A binder for this site on KstR2, an HTH-type transcriptional repressor from Mycobacteriaceae, faces two chemical problems at once. It must fit short helices that mix aromatic, small and polar side chains, and it must hold an extended tail rich in arginine and proline. Every structure and outcome described here comes from prediction, and none from measurement.

Target sequence: MSGRPRRISPIREGNTTRDEILDASAELFTTDGFAATTTRRIAESVGVQQASLYYHFKTKDDILDALLAMTIDQPLHYAALIADRPEPPVVRLYALALADAAQLAASRWNLGALYLLPDLRADRFVVFRRKRDQLRAHYQDLAASACRTEMIRHGVERLPFRLVESVIMLRADGDSIAPEALADATLRVLGVTGDAEQVEGAARALLGQLDWPVAVPKR

The starting design is a 94-residue minibinder: MSEEEAEEILFKLASTVIPPIKEYGDLSPEEFFSATDDDLAGFSPEEREAFFKEQAELKKLFDEVNEMLDAFSDALDDGDEEETERLAEEIRRL

Predicted starting complex, target first:
């Protein structure tokens, strides 16, 4: 071939093969286990040849990185925006907890279960661990600002993040909880009292202004 | 052989077919091999003929690469250390 060939326009609508690989990997990692899942098995599940998988991802760890980012990048991005908002801390904490719990509950696969993998201690996952630490810090800062109980000196500001993450174990047990109930619980453990409907209304208005939609379960 | 070494070998082998496909655009193998006349808007008759000729040639290479990937994966799954090392050396020469 002499010179460079004319290029093809790559415009395709709908799910990409990359998205299909991520979805199949999410299923296999959360049902069969990360260590037990091979890239060959992922490719077979998608219906592509092995070489096609390596066009999209170099290693199984790169797939895991992408799946972890799908759970942490959005709530971390919006947590930073929420931190700068003028609304009261109780409204901001409720908003963050509501939307984060909703997205954890609505994802097709229980991706949060991957947080338990001992593999995440490896140096290559330091970026994910730092992002999760940053998200936890946002929760703790909002909780400290919202706290209405003397129990702050006993560390209750650590509880809202854990309450939101409880969605992960509830899903693992085949249980569920309304994200609104979790968001309300994050305030109650801080000694916050008052009109839950008014706080929820203000929190949903805030989420709408940031264009962070409250997720609904996919079918 | 370590899991990291096996992944490096698998990736190296798969990477022999990817650069030629990318000369035609940021295309996955699925997009490239499924391309038809409808996808070649604006190509001259000569460019279309050259594209389909190279598509067929790259399909043969792609099939050969996937056969070697399958053989190496089979050797790994079977715990066949001799076959694994023989295939690894063959792939390293590429």
């Amino acid at each position: 071939m002499s010179g460079r060939p004319r290029r093809i326009s790559p415009i395709r609508e709908g799910n990409t093969t990359r998205d299909e690989i991520l979805d199949a990997s999410a299923e296999l990692f959360t049902t069969d286990g990360f260590a037990a899942t091979t890239t060959r098995r992922i490719a077979e599940s998608v219906g592509v040849q092995q070489a096609s998988l390596y066009y999209h991802f170099k290693t199984k760890d790169d797939i895991l990185d992408a799946l972890l980012a799908m759970t942490i990048d959005q709530p971390l991005h919006y947590a930073a925006l929420i931190a700068d908002r003028p609304e009261p801390p109780v409204v901001r904490l409720y908003a963050l907890a509501l939307a984060d719990a909703a997205q954890l509950a609505a994802s097709r696969w229980n991706l949060g279960a991957l947080y338990l993998l001992p593999d995440l201690r490896a140096d290559r996952f330091v970026v994910f661990r730092r992002k999760r630490d940053q998200l936890r810090a946002h929760y703790q800062d909002l909780a400290a600002s919202a706290c209405r109980t003397e129990m702050i000196r006993h560390g209750v500001e650590r509880l809202p993040f854990r309450l939101v993450e409880s969605v992960i174990m509830l899903r693992a047990d085949g249980d569920s909880i309304a994200p609104e109930a979790l968001a309300d619980a994050t305030l109650r453990v801080l000694g916050v009292t008052g009109d839950a409907e008014q706080v929820e209304g203000a929190a949903r208005a805030l989420l709408g202004q940031l264009d962070w939609p409250v997720a609904v379960p996919k079918r | 052989m370590s899991e990291e070494e096996a992944e490096e070998i698998l990736f190296k082998l798969a990477s022999t077919v990817i650069p030629p496909i990318k000369e035609y655009g940021d295309l996955s193998p699925e997009e490239f091999f499924s391309a038809t006349d409808d996808d070649l808007a604006g190509f001259s008759p000569e460019e279309r003929e050259a594209f389909f000729k190279e598509q067929a040639e790259l399909k043969k290479l792609f099939d050969e690469v996937n056969e070697m990937l399958d053989a190496f994966s089979d050797a790994l799954d079977d715990g066949d250390e001799e076959e694994t090392e023989r295939l690894a050396e063959e792939i390293r020469r590429l």

Its helices 1 and 3 lie against the target's helical region, around Q50, A51, Y54 and Y55, while the short helix 2 and the loops also meet the target's N-terminal tail. Each variant is compared with the parent, meaning the best design so far. Replacements are always in the binder.

Q: What does L10M/D39N do to the starting design?

A: It is expected to be a stronger binder and becomes the parent. In helix 1, M10 rests on the target's Y54 as leucine did. The loop residue D39 only grazed the target's I8, whereas N39 hydrogen-bonds to the backbone of S9 and lies against I11. An amide can donate a hydrogen bond where a carboxylate cannot, which may explain the gain, though neither replacement is tested alone.

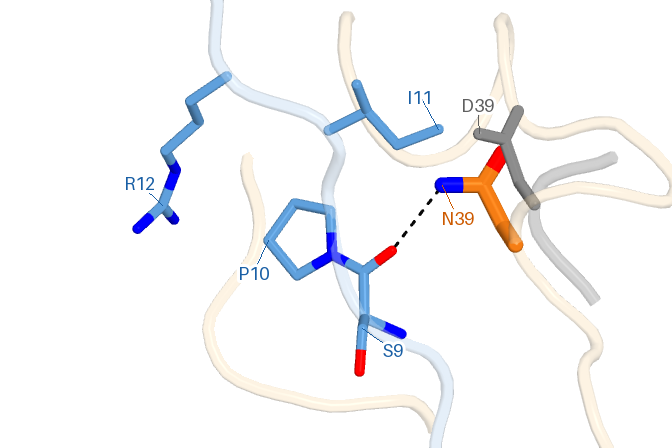
D39N beside the target's S9, P10, I11 and R12, with the old side chain gray, the new one orange and target residues blue. Dashes in these pictures mark polar contacts in a single prediction; the discussion ignores those that don't recur across predictions.

Q: How does E30K/F62N fare?

A: It ranks lower, and the parent stays. In helix 2, E30 lay against the target's T17 and V48 and hydrogen-bonded to S52; lysine only brushes E13 and T17. In helix 3, the small, polar N62 gives up most of the phenyl ring's contact with the target's Q49 and A51. Either loss could account for the drop.

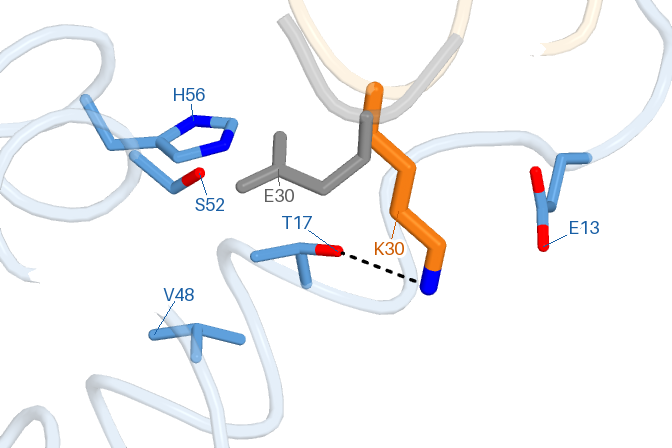
E30K with the target's E13, T17, V48, S52 and H56.

Q: What comes of E7Y/Y24H, both in helix 1?

A: The ranking is about the same, so neither is kept. E7 touched the target's T59 and hydrogen-bonded to the backbone of K60, while Y7 leans on T39 and K60, perhaps an even trade. H24 adds contact with the target's P5 and retains the bond to I8, which joins two backbones and so needs no particular side chain.

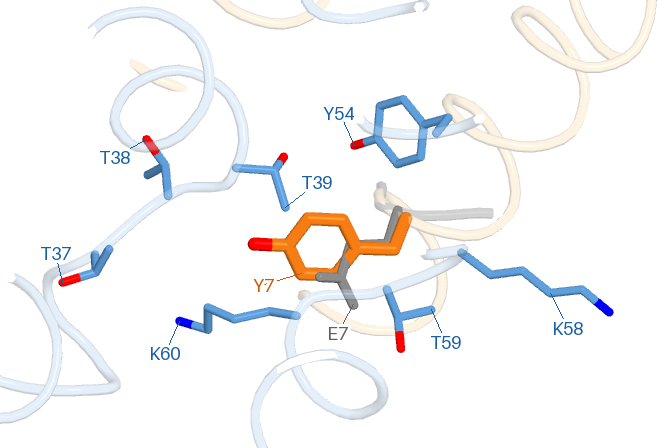
E7Y among the target's T37, T38, T39, Y54, K58, T59 and K60.

Q: And F11L/D70Q?

A: Predicted binding is essentially unchanged, and the parent stands. L11 in helix 1 covers the target's Y54 and K58 as phenylalanine did, suggesting that an aliphatic group can serve here. In helix 3, Q70 loses the hydrogen bond that aspartate made to the target's Q50. Elsewhere, a new salt bridge from the binder's E23 to the target's R4 may offset this.

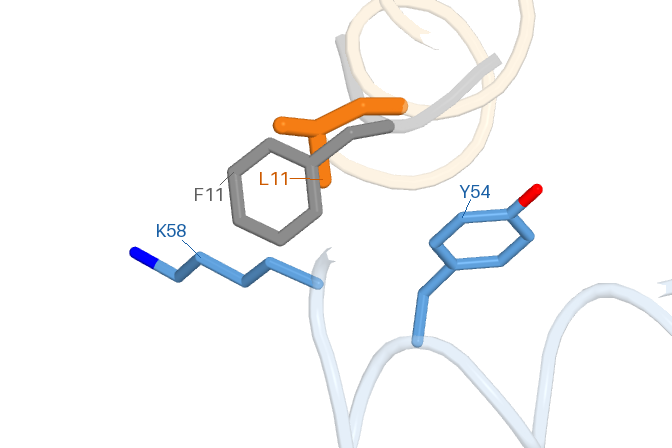
F11L next to the target's Y54 and K58.

Q: What is the effect of E31R/E47D?

A: The variant ranks level with the parent and is set aside. E31 in helix 2 formed a salt bridge with the target's R12, and E47 in helix 3 formed one with R6. The reversed charge of R31 only skims the tail, and the shorter D47 finds no lasting partner. These bridges seem to add little, as is common for ion pairs exposed to water.

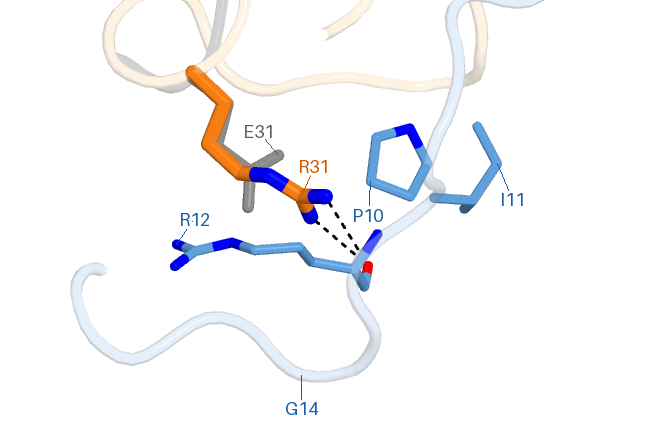
E31R near the target's P10, I11, R12 and G14.

Q: What happens with D38E/L69R?

A: It ranks far lower and is dropped. No reliable bound arrangement is predicted, so the new contacts are unknown. The loop residue D38 had only marginal contact with the target's I11, but L69 in helix 3 sat against Q50 and A51. A long, charged arginine in that nonpolar contact is the likelier cause, although D38E cannot be cleared.

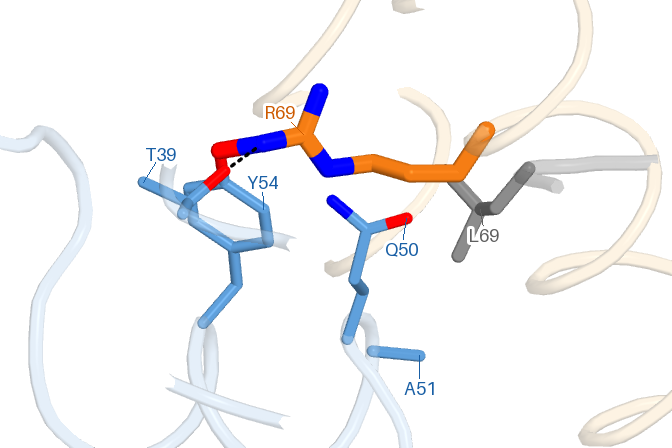
L69R with the target's T39, Q50, A51 and Y54.

Q: How do the neighboring replacements L69F/D70I turn out?

A: The pair is computed to be strongly unfavorable, and the parent remains. F69 keeps leucine's contacts with the target's Q50 and A51 and reaches Y54, while I70 cannot hydrogen-bond to Q50. Binder helix 1 also loses its polar links to the target's K60, and F11 comes off Y54. The rigid ring may be crowding that helix, but isoleucine could share the blame.

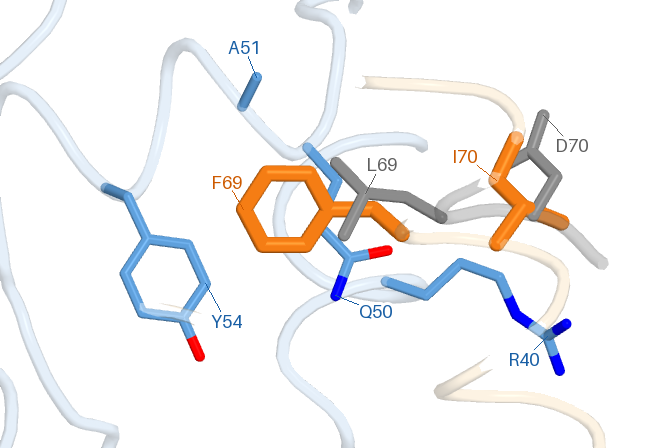
L69F and D70I facing the target's R40, Q50, A51 and Y54.

Q: What about E23Y/E31L?

A: The prediction hardly moves, and neither is carried forward. Position 23 in helix 1 stays at the fringe of the target's tail, whether glutamate or tyrosine. L31 exchanges contact with the target's P10 and the salt bridge to R12 for contact with I11 and E13. Once more, that bridge appears dispensable.

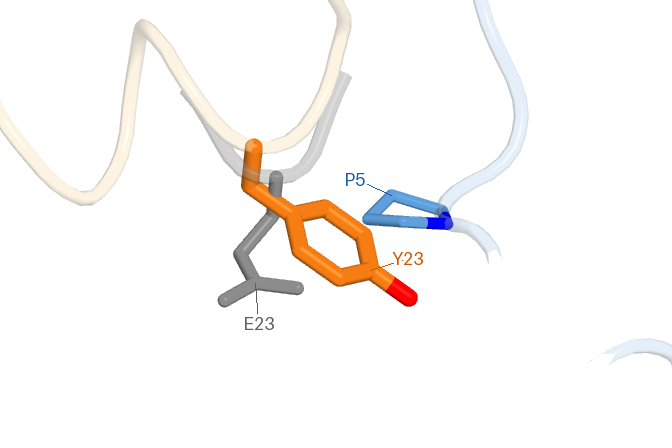
E23Y beside the target's P5.

Q: How does E7Y/L69M compare with the parent?

A: It ranks about equally and is not adopted. Y7 again trades the hydrogen bond to the target's K60 for surface contact, here with T39, T59 and K60. M69 keeps the target's Q50 and A51 and extends to Y54, while the binder's F11 again leaves Y54. That loss therefore need not be costly, and a flexible nonpolar chain may fit at 69 more easily than a ring.

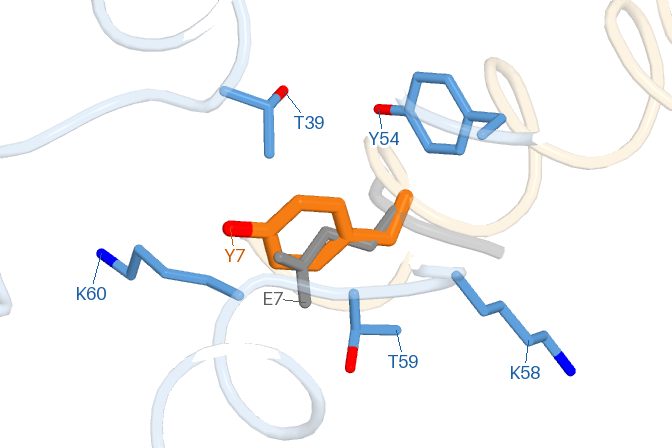
E7Y with the target's T39, Y54, K58, T59 and K60.

Q: What does G42Q/E47A bring?

A: There is no clear change in rank, so the parent holds. The backbone of G42, in a loop, hydrogen-bonded to the target's R6; Q42 merely grazes S9. A47 gives up the salt bridge to R6 and instead meets the target's P5, as the binder's F43 and F51 now do. Nonpolar contact with the proline may compensate for the lost polar links.

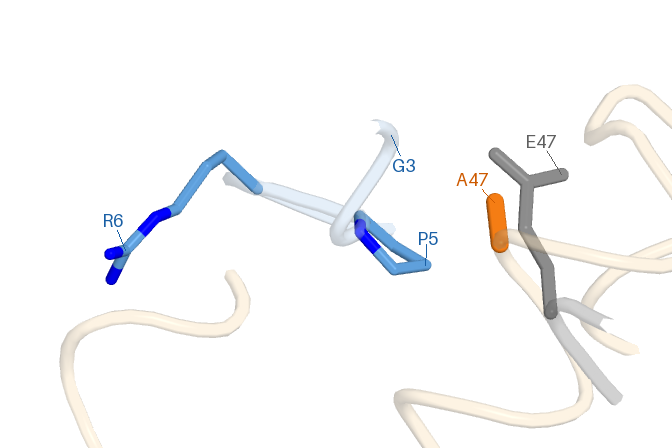
E47A near the target's G3, P5 and R6.

Q: What follows from E3D/D26A?

A: The variant ranks higher and becomes the new parent. D3 in helix 1 loses the salt bridge to the target's K60. At loop position 26, the backbone hydrogen bond moves from the target's R12 to Y55. The binder's I21 now touches Y55, K22 bonds to its backbone, and I18 reaches Y54, although L27 and S28 lose their links to Y55. Removing the charge at 26 may let helix 1 settle against the tyrosines, but the two replacements are not separated.

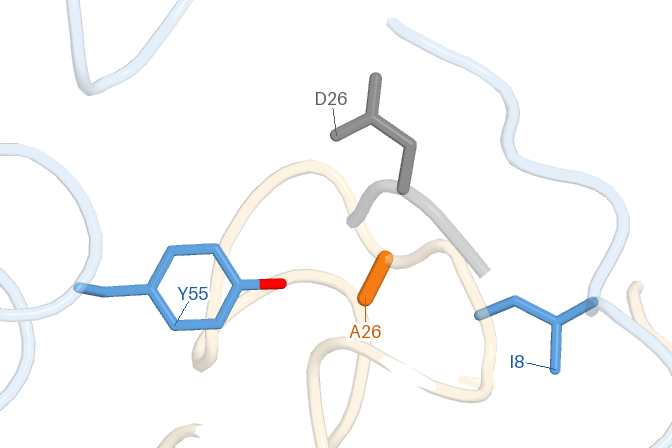
D26A with the target's I8 and Y55, the old binder laid onto the new pose.

Q: What does E7R/F62T do to this parent?

A: A weaker binder is expected, and the variant is discarded. R7 loses glutamate's contact with the target's T59 and its bond to K60, and brings a positive charge to a lysine-bearing loop. T62 scarcely reaches the target's A51, which phenylalanine covered. Shrinking 62 has again accompanied a drop, though the arginine may contribute.

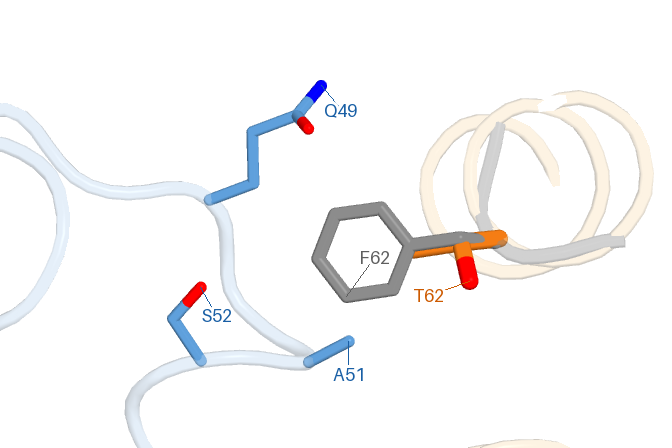
F62T opposite the target's Q49, A51 and S52.

Q: How does D70E/S73N, in helix 3, come out?

A: It is computed to be roughly neutral and is not kept. E70 loses the hydrogen bond to the target's Q50 and only brushes R40. N73 does what serine did, lying against R40 and bonding to Q50. A small polar side chain seems sufficient at 73.

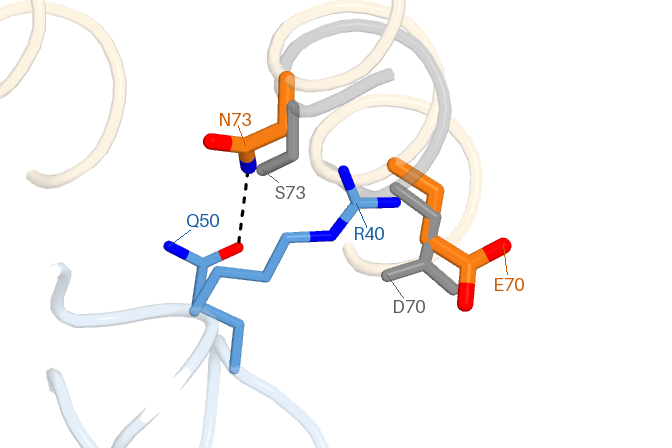
S73N and D70E with the target's R40 and Q50.

Q: What is the outcome of K22F/L69P?

A: The variant is expected to be a much weaker binder, and the parent stays. The complex cannot be modelled with confidence. K22 in helix 1 lay against the target's Y55 and bonded to its backbone, a bond that a phenyl ring cannot make. L69 both contacted and backbone-bonded to the target's Q50. Proline tends to disrupt helices and could distort helix 3, though either replacement may matter.

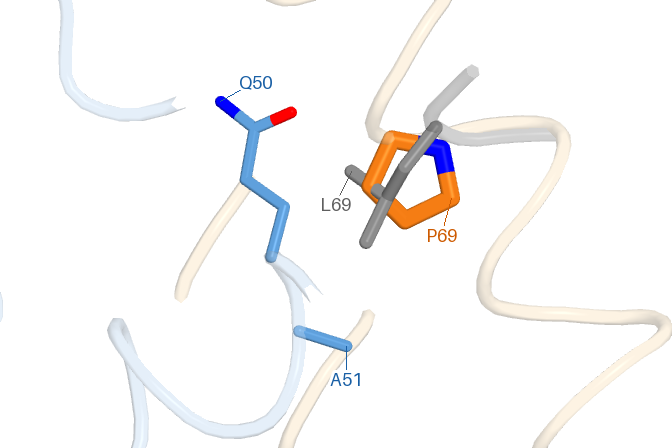
L69P beside the target's Q50 and A51.

Q: And I18L/D70K?

A: This variant ranks alongside the parent, which is retained. L18 in helix 1 touches the target's Y54 and Y55 just as its isomer did. K70 loses the bond to the target's Q50 and puts a like charge near R40, with no evident penalty. Since glutamine and glutamate also pass at 70, suspicion for the L69F/D70I result leans toward the phenylalanine, though a nonpolar residue at 70 is never tested separately.

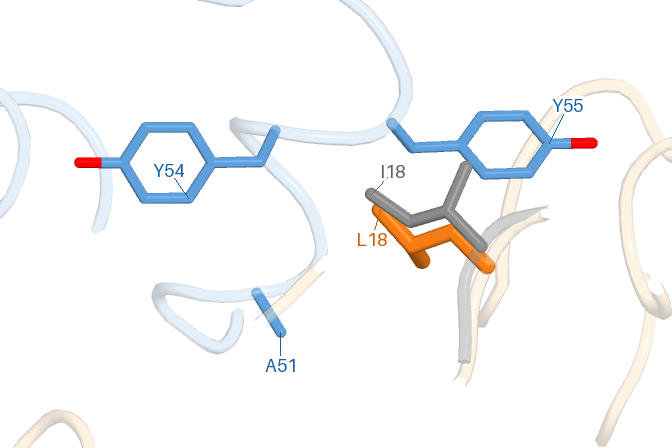
I18L against the target's A51, Y54 and Y55.

Q: What does F43Y/E47K change?

A: In rank, almost nothing, so it is not taken forward. The loop residue F43 spread over the target's R6, R7 and I8; Y43 contacts only R6 but hydrogen-bonds to its backbone. K47 turns the salt bridge with R6 into a meeting of like charges. Long, mobile side chains can probably avoid each other here.

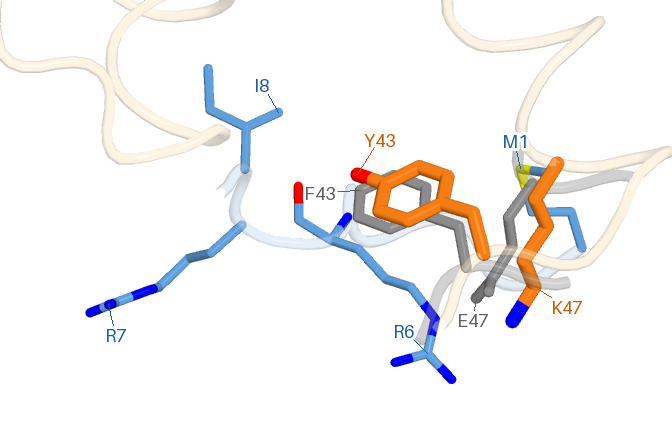
F43Y and E47K with the target's M1, R6, R7 and I8.

Q: How does G42A/F62D fare?

A: It ranks much lower and is rejected. A42 loses glycine's backbone bond to the target's R6, and D62 retains little contact with A51. The binder's K22 also loses its bond to the target's Y55, and E23 and Y24 come away from P5. Because an earlier parent tolerated glutamine at 42, the more plausible cause is a short, charged side chain replacing the ring at 62.

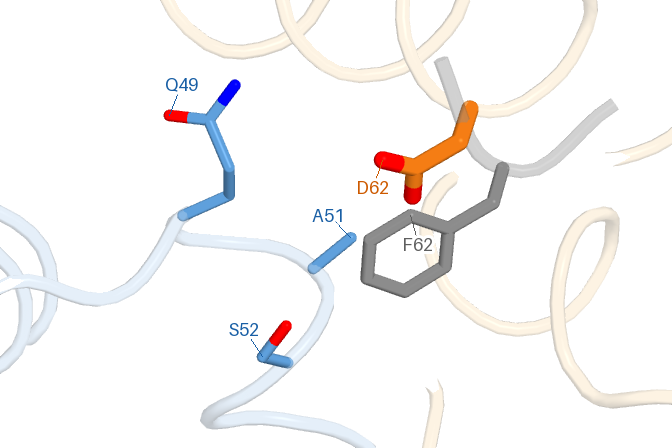
F62D near the target's Q49, A51 and S52.

The best design overall is predicted to be a stronger binder than the start, and its interface is modelled with confidence. It carries E3D/L10M/D26A/D39N: MSDEEAEEIMFKLASTVIPPIKEYGALSPEEFFSATDDNLAGFSPEEREAFFKEQAELKKLFDEVNEMLDAFSDALDDGDEEETERLAEEIRRL

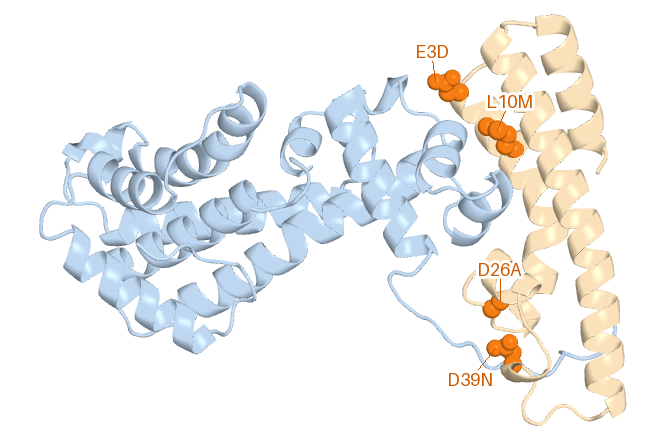
The final complex, with the target pale blue, the binder pale orange and the side chains that differ from the start as orange spheres.

The predictions favor nonpolar cover for the target's A51, Y54 and Y55, supplied by binder positions 10, 11, 14, 18, 21, 62 and 69. Leucine can serve at 11 and 18. Positions 62 and 69 look the most demanding, although both were always changed with a partner: phenylalanine is preferred at 62, and leucine or methionine at 69. The results argue against small polar or acidic residues at 62, and against arginine, proline or phenylalanine at 69.

Around this core, the favored design holds the target's backbone through hydrogen bonds from binder residues E7, K22, Y24, A26, N39, G42 and N66. Both gains include the replacement of a loop aspartate by a neutral residue, at 26 and at 39. Binder position 73 suits a small polar group facing the target's Q50, and E30 and K22 are best left alone given the variants that altered them. The salt bridges from binder positions 3, 31 and 47 appear optional, 70 accepts varied polar side chains, and the bridges from D74 and D77 to the target's R40 remain untested.